Minibinder variants against a Rhodobacterales acetyltransferase-like protein

The binder covers a mixed surface on an acetyltransferase-like protein from Rhodobacterales. A helix bearing small side chains and glutamates forms much of the site, together with a hydrophobic patch of proline, valine and phenylalanine and a region of strands and a short helix where nonpolar and acidic residues mingle.

Target sequence: MDEIVLRFATRADTEAVTCLVAEAFAIYTPKIGKPPAPVFYDYGALIETGLVSVAIAGAEVLGMVYLYAQDGGTAMLDVLAVAEAAQGRGLARLLITRAEEQARRMGAQRIDVYTNVVMEGPLVLYPKLGFSETHRGESDGYQRVHFSKEL

Starting binder sequence: SFFKGEKDRRAYHRRRLRNAQKYLKEAQEQLAKGDTRKNSRKAIIKWIEILKLMVKNRKGKLA

Computed backbone of the complex, before any changes:
């Protein structure tokens, strides 16, 4: 099995990232009644910002993470996607750890994330990684649970 | 490669192709039944375009 490598995405990764995100979130579309918002992002444009990282094994993109800086000294972990074939290998933890490191380099003192209330995996994962639930609520037409972690 | 062999690789991509085709059919059916909310319909149309890309990508992996 090839070693997992984390790196920033390039324009050549755009299609693989787009398909990865769509595939990772497809199971939630029936539960929510519409695709989750990250499915509709322009990943070519996001990759150009330099804020998208990928997890690679050989020629396969197996995971991605996107975060951005917010006002008030925080960063938002906006998208995290892991391929089905790579689940159960700790890849989400590696990508979240990379996002935390990137957030620190950006000067953030806190990293925020939210997920849809129907997404059982993330709801269990973030507390295990030291995130604390801060609130729940409706935003942008989605029912979301919000978490934060001090850096 | 993270697959055990070519048979394993092809089985994985066939499963992903079947899943993509299922989601595409479901999305097309949802669009045809009509959601009168304008934003929801636009979102479904975009989803269908992405699913078509996904189907094409998985077929390429099986070529």

All structures and outcomes here are computed rather than measured, so every effect on binding is a prediction.

The binder has two helices. At the start, its second helix lays K46, W47 and I50 over the target's hydrophobic patch (P35, V39 and F40), and L53, M54 and N57 along the target helix from E15 to E23. Binder R16 and R58 form salt bridges with target E23, and binder K61 with target E60. Binder F2 and Y12 both rest on target A85. Each step modifies the best design so far and is compared with it.

1. K46A makes predicted binding weaker. The lysine, in the binder's second helix, lies against target F40, while the alanine variant cannot be placed reliably on the target. A lone methyl group is probably too short to cover the aromatic ring. K46 stays.

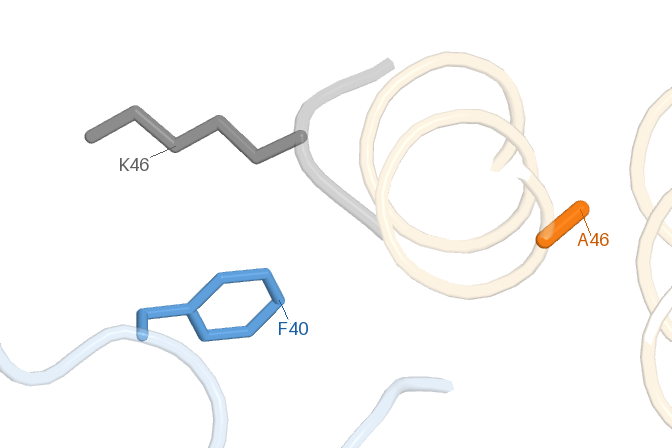
K46A beside target F40, overlaid on the earlier design's pose, with the old side chain gray, the new one orange and target residues blue. These views use one predicted model apiece and draw its polar contacts as dashes; the discussion ignores those that don't recur across predictions.

2. R15K leaves predicted binding about the same. Neither side chain makes a lasting target contact from this position in the first helix, and the positive charge is conserved. Elsewhere, the salt bridge from binder R58 to target E23 disappears without evident cost. The substitution is not kept.

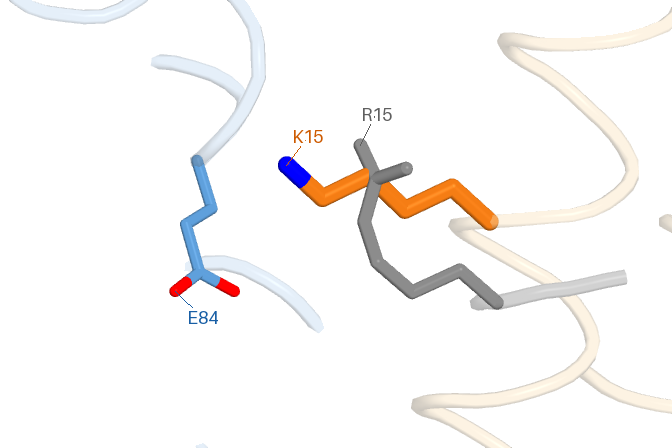
R15K, shown with target E84.

3. K46E is predicted to be harmless, though it brings no gain. Glutamate rests on target F40 as lysine does. Since the charge can be reversed, the contact probably relies on the methylene groups that both side chains share. The starting design remains the best so far.

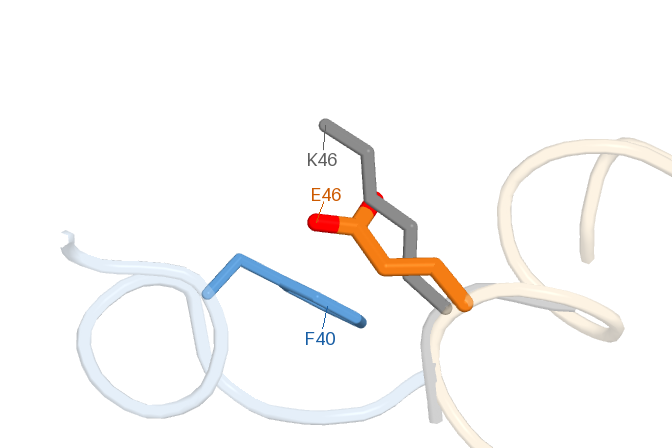
K46E, shown with target F40.

4. With Y12F+I50W, the design is expected to be a weaker binder. Beforehand, Y12 in the binder's first helix touches target A85, and I50 in the second sits on target V39 and F40. The variant has no dependable binding pose. The missing hydroxyl or the bulky indole could be responsible, but their effects cannot be separated. Both are dropped.

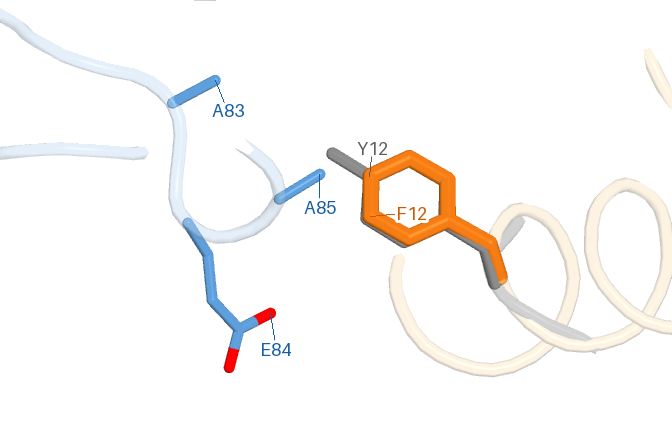
Y12F overlaid on the earlier design's pose, with target A83, E84 and A85.

5. K46Q leaves the modelled interaction essentially unchanged. Glutamine also lies against target F40, so positive, negative and neutral side chains all serve here, suggesting that reach matters more than charge. The binder keeps its lysine.

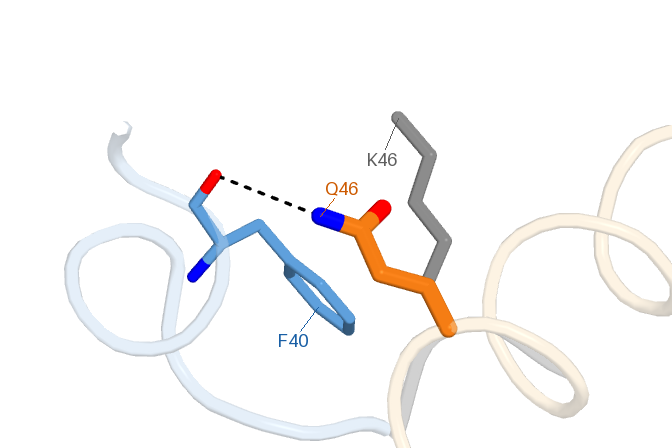
K46Q, shown with target F40.

6. With N39M, predicted binding is much stronger. The asparagine, in the loop between the binder's helices, has no stable partner, whereas methionine settles against target K34 and P35. Its flexible, nonpolar chain plausibly suits the lysine's hydrocarbon stem and the proline ring. Binder L53 also gains contact with target T18, and binder K61 hydrogen-bonds to the backbone of target A59, while binder W47 loses target A22 and A26. M39 is carried forward.

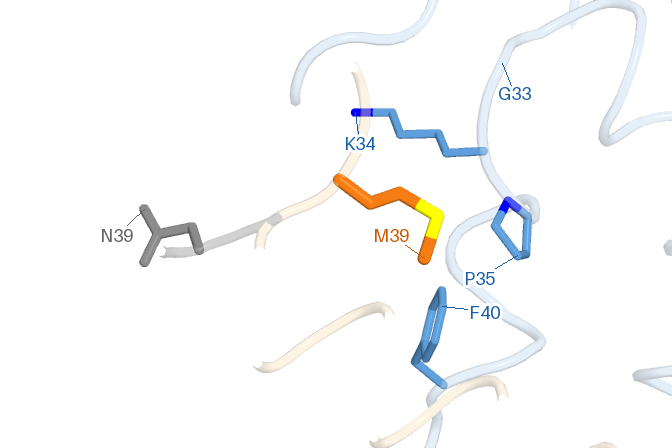
N39M with target G33, K34, P35 and F40, the old binder overlaid on the new pose.

7. M54V makes the modelled interaction stronger. From the binder's second helix, methionine touches target C19, A22 and E23, and valine retains C19 and E23. The contacts alone do not explain the gain, though a compact side chain may fit more easily between the two helices. V54 joins M39 in the best design so far.

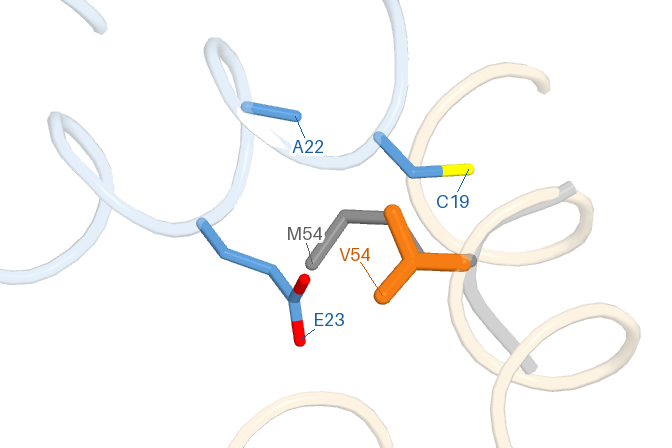
M54V, shown with target C19, A22 and E23.

8. K46L is predicted to be very harmful. Lysine lies on target F40, but with leucine the model finds no convincing arrangement of the complex. Although leucine might seem a natural partner for phenylalanine, the tolerated residues suggest that this position prefers an unbranched stem with a polar tip. K46 is retained.

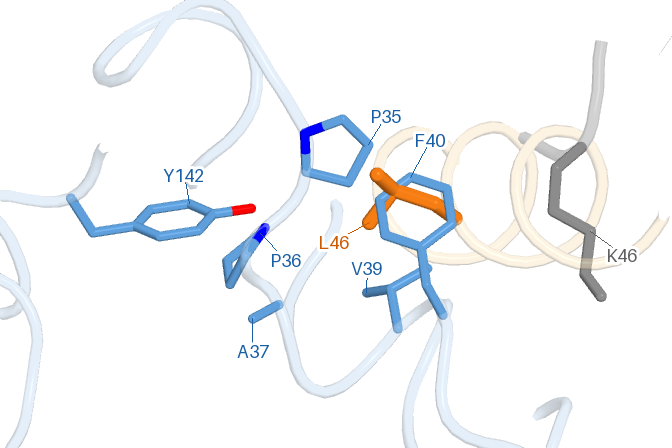
K46L overlaid on the earlier design's pose, with target residues including P35, V39, F40 and Y142.

9. R58Y is inferior by the score. In the binder's second helix, the salt bridge to target E23 gives way to a hydrogen bond and packing against the same glutamate. Binder N57 also loses a hydrogen bond to target E15. A neutral phenol appears to be a poor replacement for the charge pair, and R58 stays.

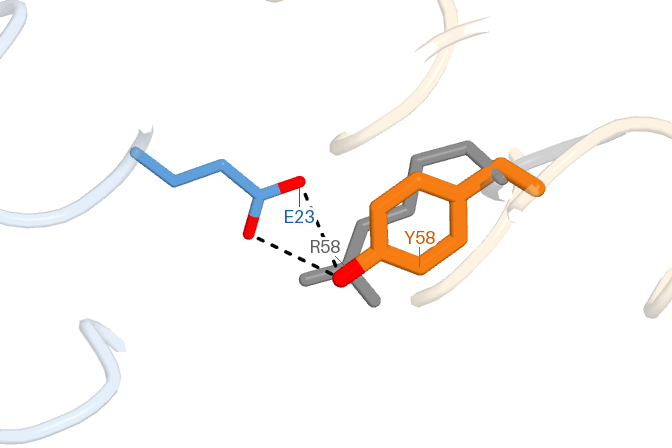
R58Y, shown with target E23.

10. With Y12V, the modelled interaction gets weaker. Tyrosine extends from the binder's first helix to target A85, which valine only grazes. The shorter side chain probably cannot fill the gap, and its β-branching is also less suited to a helix. Y12 is retained.

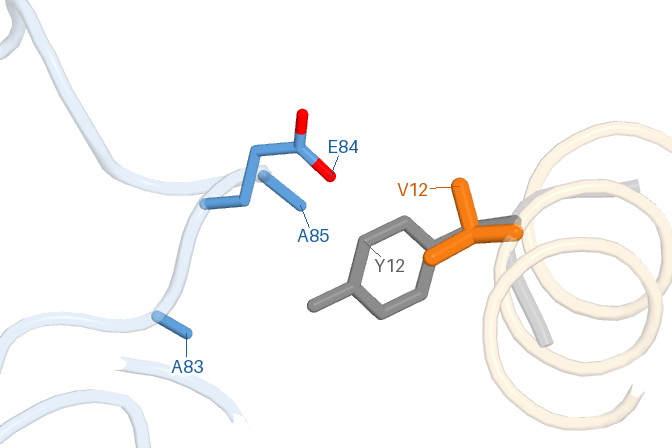
Y12V, shown with target A83, E84 and A85.

11. K38L makes little difference to predicted binding. Both residues touch target G33 from the binder's connecting loop, so that contact seems not to need a charge. Binder W47 regains target A22, while binder I50 loses target V39. The substitution is not carried forward.

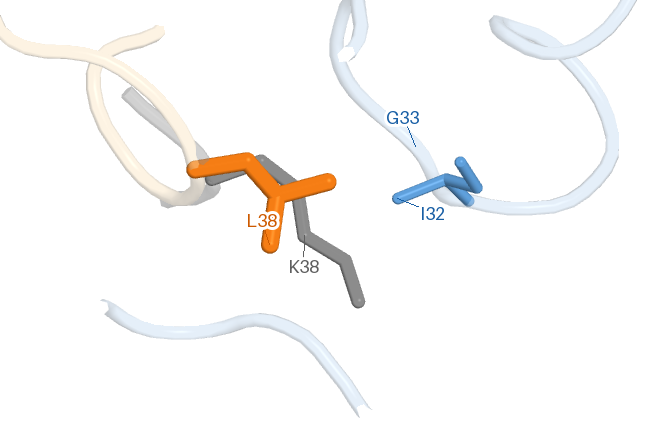
K38L, shown with target I32 and G33.

12. F2I+K38Y is expected to give a stronger binder. Near the binder's N terminus, isoleucine keeps phenylalanine's contacts with target L62, A85 and R89, gives up A57 and A86, and adds a hydrogen bond from its backbone to R89. Y38 rests on target G33, as lysine did. Binder F3 now touches target A85, and binder Y12 hydrogen-bonds to that alanine's backbone. The N-terminal loop may be better seated, but neither substitution can be credited alone. Both are kept.

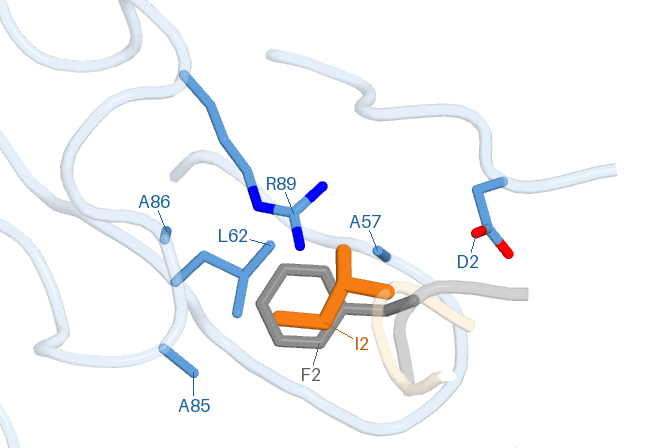
F2I, shown with target residues including A57, L62, A85, A86 and R89.

13. I2N is predicted to be neutral. Asparagine still touches target L62 and R89, and it hydrogen-bonds to R89 and the backbone of A85. These polar contacts may offset losses elsewhere: binder F3 and H13 let go of target E60, and binder N57 loses its hydrogen bond to target E15. I2 stays.

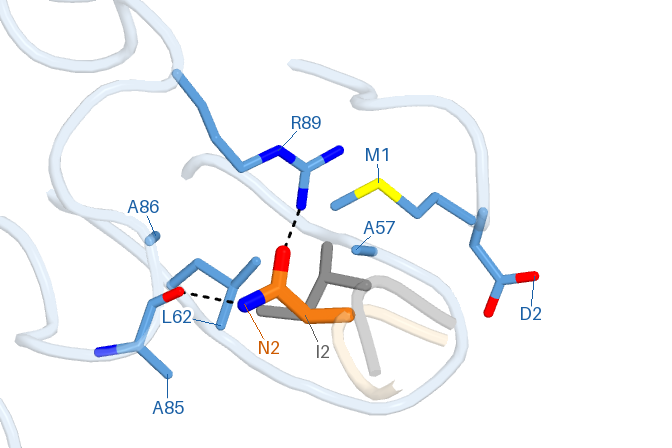
I2N, shown with target residues including L62, A85 and R89.

14. With I2L+V54K, predicted binding is much weaker. Binder I2 had rested on target L62, A85 and R89, and binder V54 on target C19 and E23, but the variant yields no trustworthy pose. A long, charged lysine may fit badly between the helices despite the nearby glutamate, although the leucine could also contribute. Neither is kept.

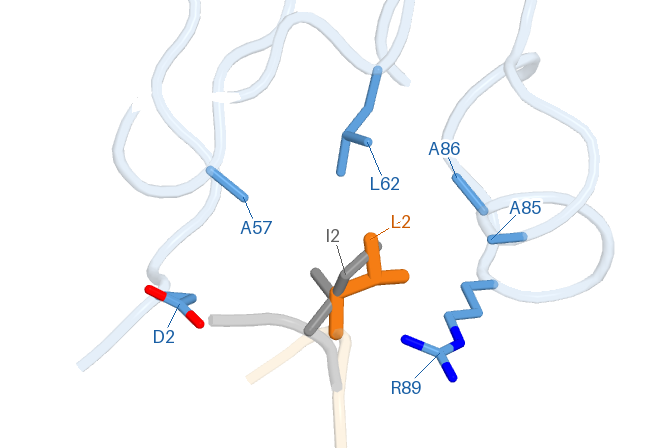
I2L overlaid on the earlier design's pose, with target residues including L62, A85 and R89.

15. R16Y is far inferior by the score. From the binder's first helix, arginine forms salt bridges with target E23 and E84. Tyrosine touches both and hydrogen-bonds to E84, but pairs with neither charge. Binder Y12 and W47 lose their contacts with target E84 and A26, respectively, and the hydrogen bond from binder N57 to target E15 goes too. The large neutral ring may unsettle the wider interface. R16 stays.

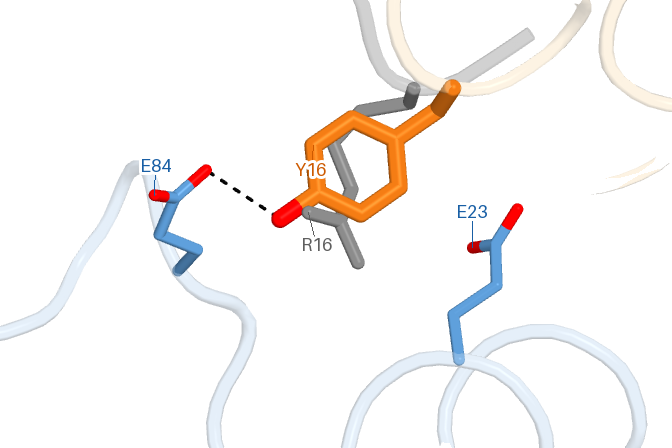
R16Y, shown with target E23 and E84.

16. R16H+Y38F leaves predicted binding about level. Histidine touches and hydrogen-bonds to target E84 in place of the two salt bridges, and phenylalanine keeps the contact with target G33. Binder N57 and K61 lose their hydrogen bonds to target E15 and A59. Unless Y38F compensates, the salt bridges at position 16 seem dispensable, which points to size or shape as tyrosine's problem there. The pair is not adopted.

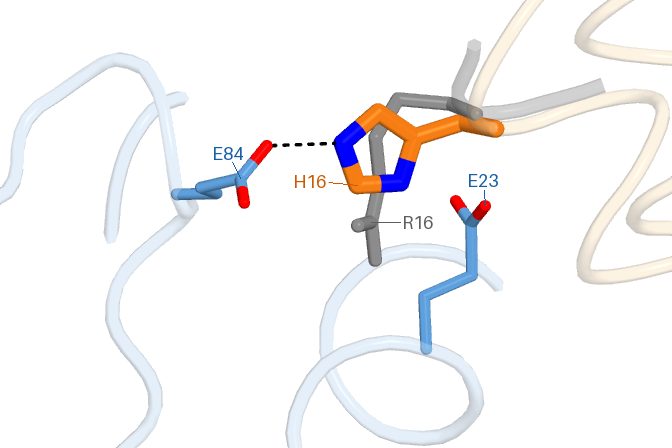
R16H, shown with target E23 and E84.

The best design overall comes from step 12 and carries F2I+K38Y+N39M+M54V. Its predicted binding is much stronger than that of the start, and its interface is modelled with confidence.

Final binder sequence: SIFKGEKDRRAYHRRRLRNAQKYLKEAQEQLAKGDTRYMSRKAIIKWIEILKLVVKNRKGKLA

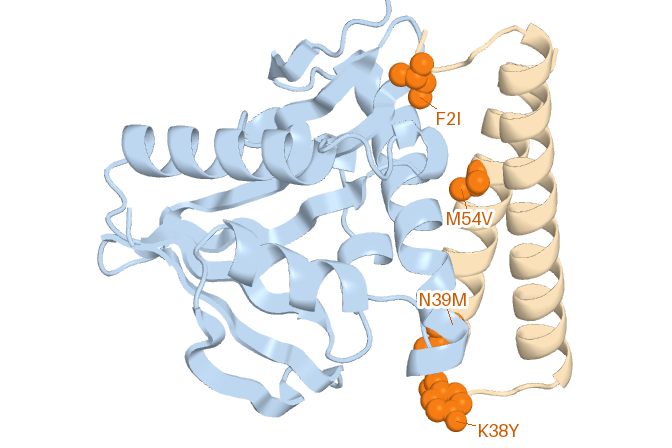
The whole final complex, with the target pale blue, the binder pale orange and the side chains that differ from the start as orange spheres.

The predictions favor a binder whose second helix covers the target's hydrophobic patch with W47 and I50 and meets the helix around target C19 with L53 and a compact V54. Methionine at binder position 39, reaching target K34 and P35, gives the largest predicted gain. Binder position 46 does best with a long, polar-tipped side chain over target F40, whatever its charge, and position 12 with a residue that reaches target A85, as tyrosine does.

Facing the target's glutamates, the predictions favor arginine at binder positions 58 and 16, although histidine at 16 is tolerated alongside Y38F. Positions 2 and 38 are more permissive: isoleucine and tyrosine help as a pair, but other residues keep similar contacts. The substitutions to avoid, by these predictions, are alanine or leucine at 46, valine at 12, tyrosine at 16 or 58, and the combinations Y12F+I50W and I2L+V54K.